# Reshaping an Antibody Against a DUF3788 Family Protein, Mutation by Mutation

The target was a DUF3788 family protein from *Blautia*, and the binder was an antibody Fv made of two chains, VH and VL.

Target sequence: MQVYFITLVVIGRKEMREAELLIPLCSDYVQTVFKNTKVGNGQKWLMIEGRDREILQDVFSLLQLRIGK

Starting design, VH and VL: VH: QVQLQESGPGLVKPSETLSLTCSVSGASYDSNAAIWIRQPAGKGLEWIGRFDDNGITVYNPSLRSRVTMSVDTSKNQFSLKLTSVTAADTAVYYCARQFKSYTPSSKREYWGQGTLVTVSS VL: DIQMTQSPATLSASVGDRVSITCRASQSGISIMAWYQQKPGKAPKLLIYKNEFLASGVPSRFSGSGSGSEFTLTISSLQPDDFAIYYCQQLSYEVWTFGQGTKVEIK

The two are predicted to dock like this:
């Protein structure tokens, strides 16, 4: 069993449309996390394991939505 | 094998509507963007628009007032309409499906061969 | 929308040369860049996705790098099969945009 660094990525109401446009470009793992994460208080709280370099790139892309690019 | 094929009239009169259909064959129907791109002779690629699997449609702003894309999932087809065409719309038109297969390491996108549409009287 | 400017417009090089093509965005915040190769009469072929990852079947002599607003496609040892036009495409913003293309000529 491997232990991964976990990143918490919060997608808020303001970012949700952009996130929905970005998610299809992400790996299958990240897409699955997005789909399975419920909206709470208008936000999705994505818990993403940093399993490989491609997934970490996806995390970076999603984080940029929050900080305004 | 996944294959895309553009079909439609090769000649369209000015002021009329250009209509193209992309037929998709093979095993991959799930979660794909439906995309149209065009290329005038000797010029670069111009993205026309996409229809994402989440139901969102996005068009190139320079074409947005004239363009409509649609999807027929029962026929595994998607279509492009461009209204009020001029000679500037003469180009090779490509359909494509870009992304979804980033993992596993299969082909990440598929393109049709392209179809030339000429706008002329 | 985001404009992508490639340089150079035309690149002449010899077989075996290391060559690079630069793509510059009109705004920062690009985190998803793709690179395409197109040969005459053919549809574009994906080479690089998400800035740096090789598409299936693409030779390891191709590499991509960069972030933010400046990105580079590098061919480490130019081969005769690499004579083509190359395009970058940003996919970070809602409206996707291509660069204007770079023609690589073998000389």
């Amino acid at each position: 069993m491997q232990v991964y660094f976990i990143t918490l990525v919060v997608i808020g109401r303001k970012e949700m449309r952009e996130a929905e446009l970005l998610i299809p470009l992400c790996s299958d793992y990240v897409q699955t996390v997005f789909k399975n994460t419920k909206v709470g208080n208008g936000q999705k709280w994505l818990m993403i394991e940093g399993r490989d370099r491609e997934i970490l790139q996806d995390v970076f892309s999603l984080l940029q939505l929050r900080i305004g690019k | 094998q996944v294959q895309l094929q553009e079909s439609g009239p090769g000649l369209v009169k000015p002021s009329e509507t250009l209509s193209l259909t992309c037929s998709v064959s093979g095993a991959s129907y799930d979660s794909n963007a439906a995309i149209w791109i065009r290329q005038p002779a000797g010029k670069g690629l111009e993205w026309i628009g996409r229809f994402d699997d989440n139901g969102i449609t996005v068009y190139n702003p320079s074409l947005r007032s004239r363009v409509t894309m649609s999807v027929d999932t029962s026929k595994n087809q998607f279509s492009l309409k461009l209204t009020s065409v001029t000679a500037a719309d003469t180009a090779v038109y490509y359909c494509a499906r870009q992304f979804k297969s980033y993992t596993p390491s299969s082909k990440r996108e598929y393109w049709g061969q392209g179809t030339l549409v000429t706008v002329s009287s | 929308d985001i404009q992508m400017t490639q340089s150079p417009a035309t690149l002449s090089a010899s077989v075996g040369d290391r060559v690079s093509i630069t793509c510059r965005a009109s705004q920062s915040g690009i985190s998803i860049m793709a690179w395409y190769q197109q040969k005459p009469g053919k549809a574009p072929k994906l080479l690089i996705y998400k800035n740096e990852f090789l598409a299936s079947g693409v030779p390891s002599r191709f590499s991509g790098s960069g972030s933010g607003s400046e990105f580079t496609l590098t061919i480490s040892s130019l081969q005769p099969d690499d004579f083509a036009i190359y395009y970058c495409q940003q996919l970070s913003y809602e409206v996707w945009t291509f660069g204007q293309g770079t023609k690589v000529e073998i000389k």

The structures were computed, and each binding outcome was judged from how the predicted interface looked, so nothing here was measured. Residues are numbered sequentially along each chain.

## VH A33I with VH K100I

Put simply, A33I and K100I together were predicted to make this binder stick to the target more tightly. Ala33, in CDR-H1, had made no steady contact, whereas Ile33 packed against the target's Pro24. Lys100, in CDR-H3, had only grazed Asp28 and Gln31; Ile100 touched them just as lightly, along with Pro24 and Cys26. Arg50 of VH also gained a hydrogen bond to the backbone of Leu21, while Asn54 lost its bond to the backbone of Glu20. The larger greasy side chain at 33 probably suited Pro24, but the two mutations were not separated. This mutant became the current lead.

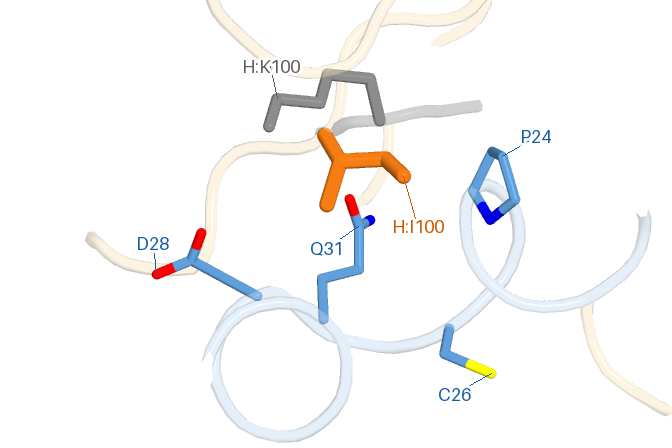
VH K100I near target residues Pro24, Cys26, Asp28 and Gln31, with the old side chain in gray, the new one in orange and the target in blue. Only one of the repeated predictions is pictured each time, with dashes for its possible hydrogen bonds; the text goes by what most predictions agree on, which may be fewer bonds.

## VH S31N with VL S31A

In the mutant carrying S31N in VH and S31A in VL, target binding was predicted to be diminished. In CDR-H1, Asn31 kept the hydrogen bond that Ser31 had made to the target's Gln31 and packed on it as well. In CDR-L1, Ala31 still packed on Phe60 and Ser61, and its backbone bonded to Gln57, but the side-chain hydrogen bonds to Ser61 and Gln64 were gone. Alanine has no hydroxyl to replace them, which may explain the drop. The current lead stayed in place.

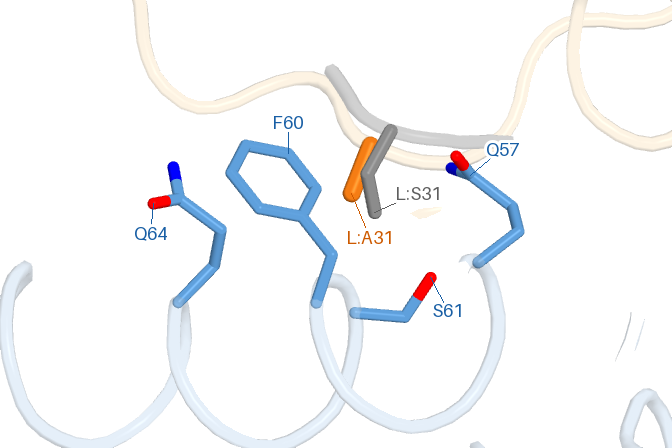
VL S31A beside target residues Gln57, Phe60, Ser61 and Gln64.

## VH S31N and Q98I with VL G29I and N51T

This four-mutation variant was annotated, by prediction, as affinity-lowering. Asn31 of VH now bonded to Asp28 instead of the target's Gln31, though it still packed on the latter. In CDR-H3, Gln98 had brushed Pro24 and Leu25; Ile98 made no steady contact. In VL, Ile29 lost Gly29's light touch on Gln64, while Thr51 grazed Gln57 much as Asn51 had. Elsewhere, Arg50 of VH lost its bond to Leu21's backbone and Ser31 of VL lost its bond to Ser61. Those lost polar contacts may have outweighed some new packing, but no single mutation could be blamed. The lead was unchanged.

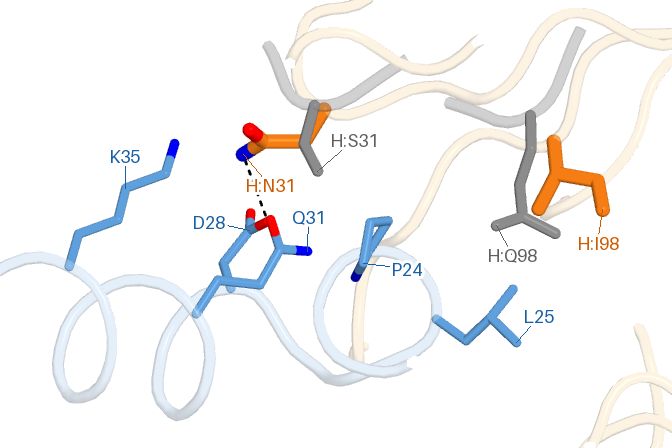
VH S31N and Q98I near target residues Pro24, Leu25, Asp28 and Gln31.

## VL K50R with VL N51Q

Put simply, K50R and N51Q together were predicted to make this binder stick to the target much less tightly. Lys50, in CDR-L2, had formed salt bridges with both Glu54 and Asp58 on a target helix, and had bonded to the backbone of Leu25. Arg50 kept the pairing with Asp58 and gained bonds to Ser61 and Gln57's backbone, but lost Glu54 and Leu25. Gln51 added a hydrogen bond to Gln57. Arginine carries the same charge in a bulkier head group, which perhaps could not serve both acids here. The lead stood.

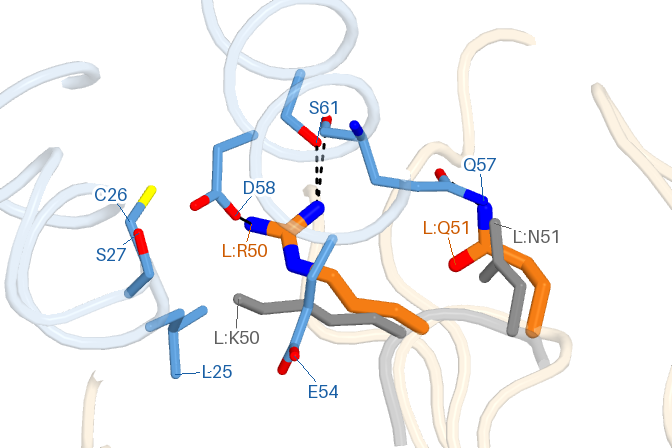
VL K50R and N51Q around target residues Leu25, Glu54, Gln57, Asp58 and Ser61.

## VL E52D with VL F53H

In the mutant E52D with F53H, target binding was predicted to be strongly diminished. In the lead, Glu52 of CDR-L2 paired its negative charge with Arg53, and neighboring Phe53 packed across Arg53, Glu54 and Gln57. The model of the mutant was too uncertain for its contacts to be read. Aspartate is shorter than glutamate, and histidine is smaller and more polar than phenylalanine, so either swap might have weakened this patch. The lead was kept.

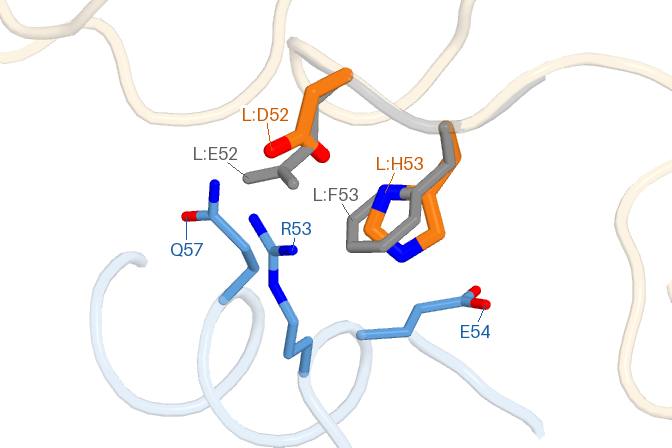
VL E52D and F53H, laid onto the earlier design's pose, near target residues Arg53, Glu54 and Gln57.

## VH Y102W with VL K50R

The variant Y102W with K50R was annotated, by prediction, as strongly affinity-lowering. Tyr102, in CDR-H3, had packed on Asp28; Trp102 packed there too and reached Ser27. In CDR-L2, Arg50 kept the bond to Leu25's backbone and the salt bridge with Asp58, and added bonds to Ser61 and Gln57's backbone, yet again lost Glu54. That missing charge pair is the likelier reason, since the tryptophan lost nothing visible, but the two mutations were tested together. The lead did not change.

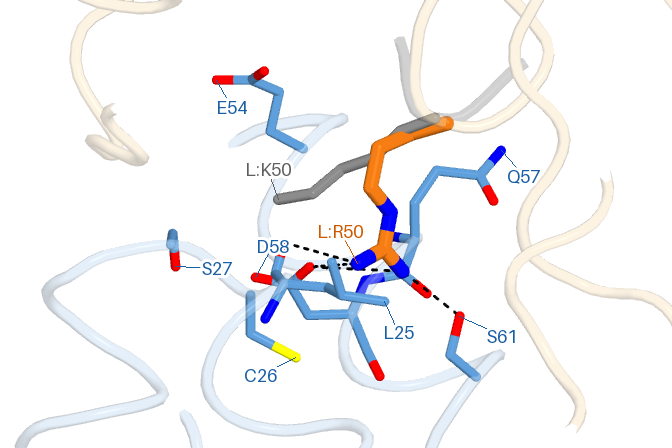
VL K50R near target residues Leu25, Glu54, Gln57, Asp58 and Ser61.

## VL S31Y with VL E94W

Put simply, S31Y and E94W together were predicted to make this binder stick to the target far less tightly. Ser31 had packed on Phe60 and Ser61 and bonded to Ser61 and Gln64; Tyr31 held no steady contact at all. In CDR-L3, Glu94 had formed a salt bridge with Arg17 and packed on Leu21, while Trp94 only skimmed Glu18 and Leu21. Tyr93 gained packing on Glu18, Leu21 and Leu22, evidently not enough to compensate. Tryptophan cannot answer arginine's charge as glutamate does, and tyrosine may have been too large for serine's place. The lead carried on.

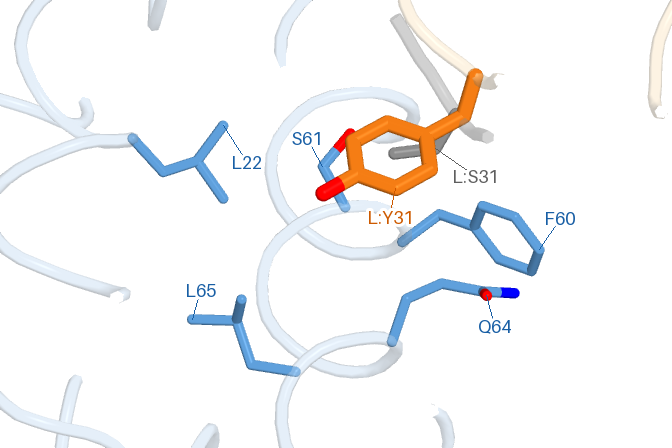
VL S31Y near target residues Leu22, Phe60, Ser61 and Gln64.

## VL G29R with VL W96I

In the mutant G29R with W96I, target binding was predicted to be diminished. Gly29, in CDR-L1, had barely met Gln64. Arg29 formed a salt bridge with Glu18, bonded to Leu65's backbone and packed on Gly68, but it also sat close to Lys69, another positive charge. In CDR-L3, Trp96 had packed on Leu25, and the smaller Ile96 did not. Tyr49 of VL also lost its hydrogen bond to Glu54. The lost packing may have cost more than the new arginine contacts returned. The lead remained.

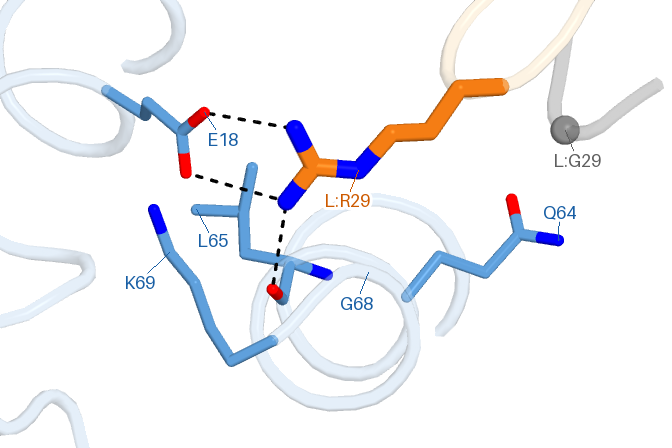
VL G29R among target residues Glu18, Leu65, Gly68 and Lys69.

## VL K50N with VL L91F

The variant K50N with L91F was annotated, by prediction, as strongly affinity-lowering. Asn50 barely reached Gln57 and Asp58, and the salt bridges to Glu54 and Asp58 disappeared along with the bond to Leu25's backbone. In CDR-L3, Phe91 packed on Leu25 just as Leu91 had, and Phe99 of VH joined it there. Asparagine is uncharged, so it could not pair with the two acids, which probably accounts for much of the loss. The lead was retained.

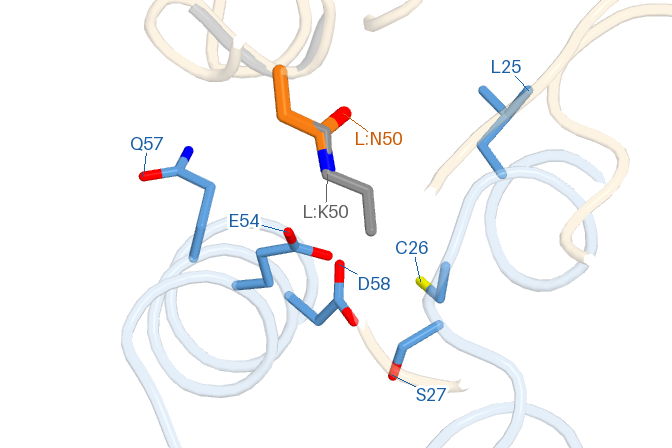
VL K50N near target residues Leu25, Glu54, Gln57 and Asp58.

## VH T57I with VH Y102R

Put simply, T57I and Y102R together were predicted to make this binder stick to the target more tightly. The contacts did not show why. Thr57, in CDR-H2, had only grazed Arg17, and Ile57 made no steady contact. In CDR-H3, Tyr102 had packed on Asp28, while Arg102 touched it only lightly. A positive charge near Asp28 might have helped even without a firm contact, but that is a guess. This mutant became the current lead, carrying all four VH mutations accepted so far.

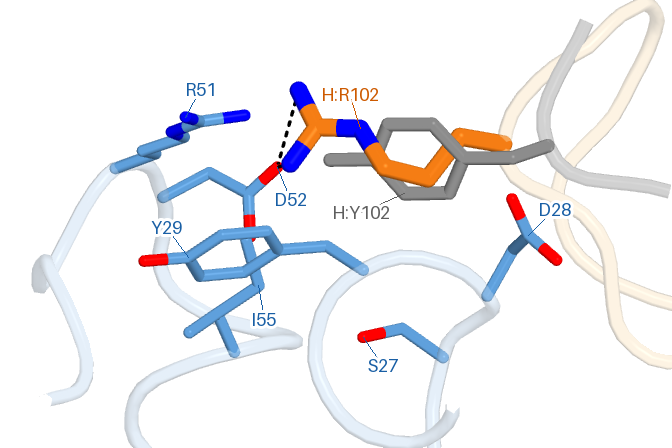
VH Y102R near target residues Ser27 and Asp28.

## VL K50R with VL F53W

In the mutant K50R with F53W, target binding was predicted to be strongly diminished. Arg50 kept its salt bridge with Asp58 and its bond to Leu25's backbone but lost Glu54. Trp53 still packed on Glu54 and Gln57 and bonded to Gln57, yet gave up Arg53. Ser31 of VL lost its backbone bond to Gln57, and Tyr49 its bond to Glu54. With Glu54 short of polar partners, a weaker prediction was unsurprising, though neither mutation was isolated. The lead held.

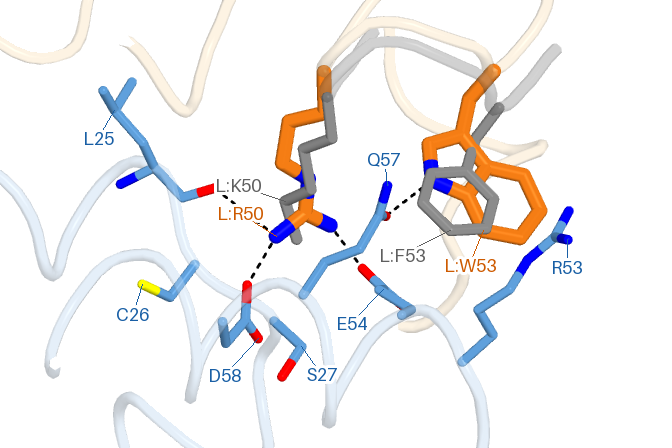
VL K50R and F53W near target residues Leu25, Arg53, Glu54, Gln57 and Asp58.

## VH D30S with VH V58D

The variant D30S with V58D was annotated, by prediction, as affinity-lowering. Position 30, in CDR-H1, made no steady contact before or after. In CDR-H2, Val58 had lightly touched Arg17 and Leu21; Asp58 formed a salt bridge with Arg17 and packed on Leu21. Asn32 of VH lost its packing on Pro24. The new contacts looked favorable, so they did not explain the result. The lead was untouched.

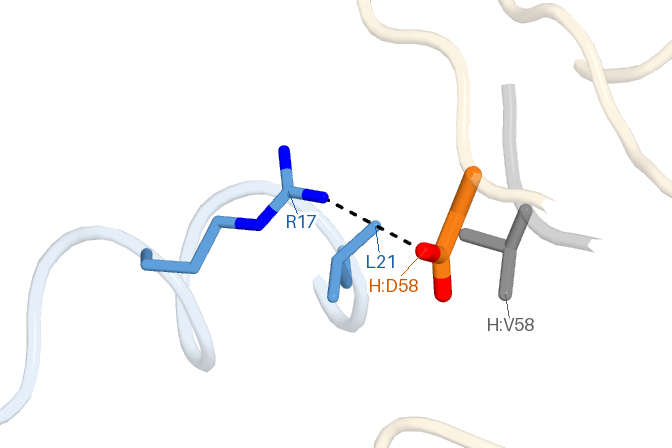
VH V58D beside target residues Arg17 and Leu21.

## VH I33R and R102S with VL E52A and Y93W

Put simply, these four mutations together were predicted to make this binder stick to the target far less tightly. Arg33 still packed on Pro24 but lost Leu25, and Ser102 merely skimmed Ser27 and Glu54. In VL, Ala52 dropped the salt bridge with Arg53, and Trp93 gave up Tyr93's packing on Lys69 for a faint touch on Glu18. Hydrogen bonds from Arg50 of VH and Ser31 of VL vanished too. Alanine's lack of charge explains the lost salt bridge, but not how much each mutation cost. The lead survived.

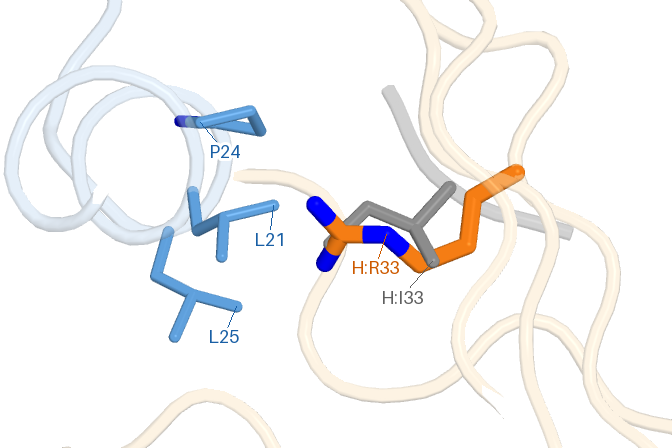
VH I33R near target residues Leu21, Pro24 and Leu25.

## VH I100L with VL F53R

In the mutant I100L with F53R, target binding was predicted to be strongly diminished. Ile100 had made light contact with several residues from Pro24 to Gln31, while Phe53 had packed on Arg53, Glu54 and Gln57. The mutant's modelled placement was too unsure to show what replaced them. An arginine at 53 would bring positive charge toward the target's own Arg53, a plausible source of trouble. The lead stayed.

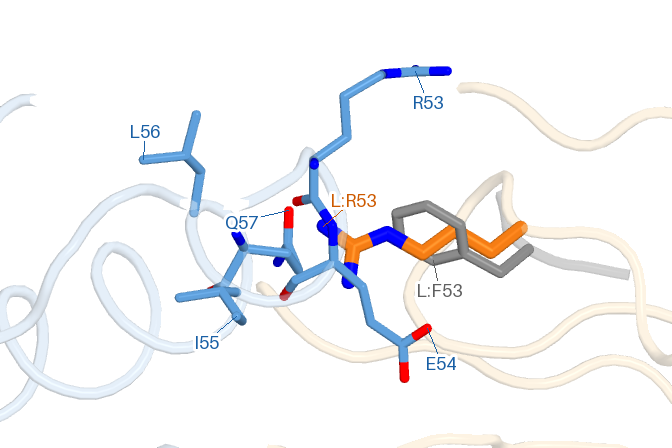
VL F53R, laid onto the earlier design's pose, near target residues Arg53, Glu54 and Gln57.

## VL G29F with VL Y49A

The variant G29F with Y49A was annotated, by prediction, as affinity-lowering. Phe29 did no more than brush Gln64, as Gly29 had, and lost the slight touch on Lys69. Tyr49, a framework residue, had bonded to Glu54 and packed on it; Ala49 made no steady contact. Ser31's backbone bond to Gln57 and Tyr93's packing on Lys69 were also lost. Alanine has neither the ring nor the hydroxyl of tyrosine, a likely part of the loss. The lead was preserved.

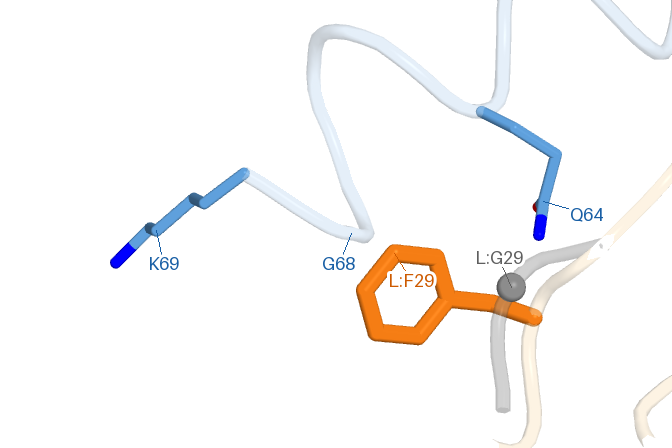
VL G29F near target residues Gln64, Gly68 and Lys69.

## VH I56L, T103G and K107R with VL I32M

Put simply, these four mutations together were predicted to make this binder stick to the target more tightly. In CDR-H2, Ile56 had only lightly touched Arg17, Glu20 and Leu21, whereas Leu56 packed on Glu20 and Leu21. In CDR-H3, Gly103 made no steady contact, like Thr103 before it, and Arg107 just grazed Leu25. In CDR-L1, Met32 kept Ile32's packing on Leu25 but lost Leu22. Val58, Ile100 and Arg102 of VH gained packing on Leu21, Ser27 and Asp28 respectively. Fuller greasy contact around Leu21 may have helped, though the credit could not be divided. This mutant became the current lead.

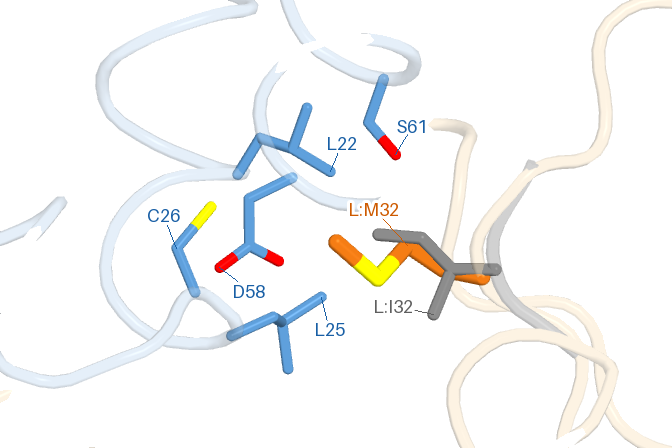
VL I32M near target residues Leu22 and Leu25.

## The best design and what this target wants

The last lead was the best overall, and its predicted binding was far better than the starting design's. It combined A33I, I56L, T57I, K100I, Y102R, T103G and K107R in VH with I32M in VL.

Final design, VH and VL: VH: QVQLQESGPGLVKPSETLSLTCSVSGASYDSNIAIWIRQPAGKGLEWIGRFDDNGLIVYNPSLRSRVTMSVDTSKNQFSLKLTSVTAADTAVYYCARQFISRGPSSRREYWGQGTLVTVSS VL: DIQMTQSPATLSASVGDRVSITCRASQSGISMMAWYQQKPGKAPKLLIYKNEFLASGVPSRFSGSGSGSEFTLTISSLQPDDFAIYYCQQLSYEVWTFGQGTKVEIK

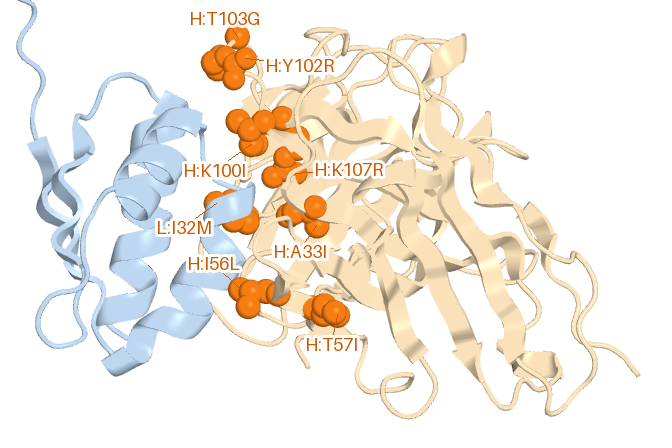
The whole final complex, with the target in pale blue, the binder in pale orange and the side chains that differ from the start as orange spheres.

The predictions favored a VL that met the target's charged helix with matching charges. Lys50 faced Glu54 and Asp58, Glu52 faced Arg53, and Glu94 faced Arg17. Every mutant that altered one of these was predicted to be far worse, even when arginine kept the positive charge at 50, though each carried other mutations too. Phe53 called for a flat, greasy ring: histidine, tryptophan and arginine all appeared in far weaker mutants. Ser31 of VL seemed to need to stay small and polar, and Tyr49 and Trp96 were best left alone, again with the doubt that comes from paired mutations.

On the VH side, the predictions favored greasy side chains against Pro24, Leu25 and Leu21: isoleucine at 33, leucine at 56 and valine at 58. Isoleucine at 100 and arginine at 102, near Asp28, belonged to improved mutants, but their separate worth was not shown.

The things to avoid were removing a charge partner, putting arginine at VH 33 or VL 53, and filling VL Gly29, whose three replacements all came in weaker mutants. A new contact alone was no guarantee: the salt bridges gained by Arg29 of VL and Asp58 of VH both came with weaker predicted binding.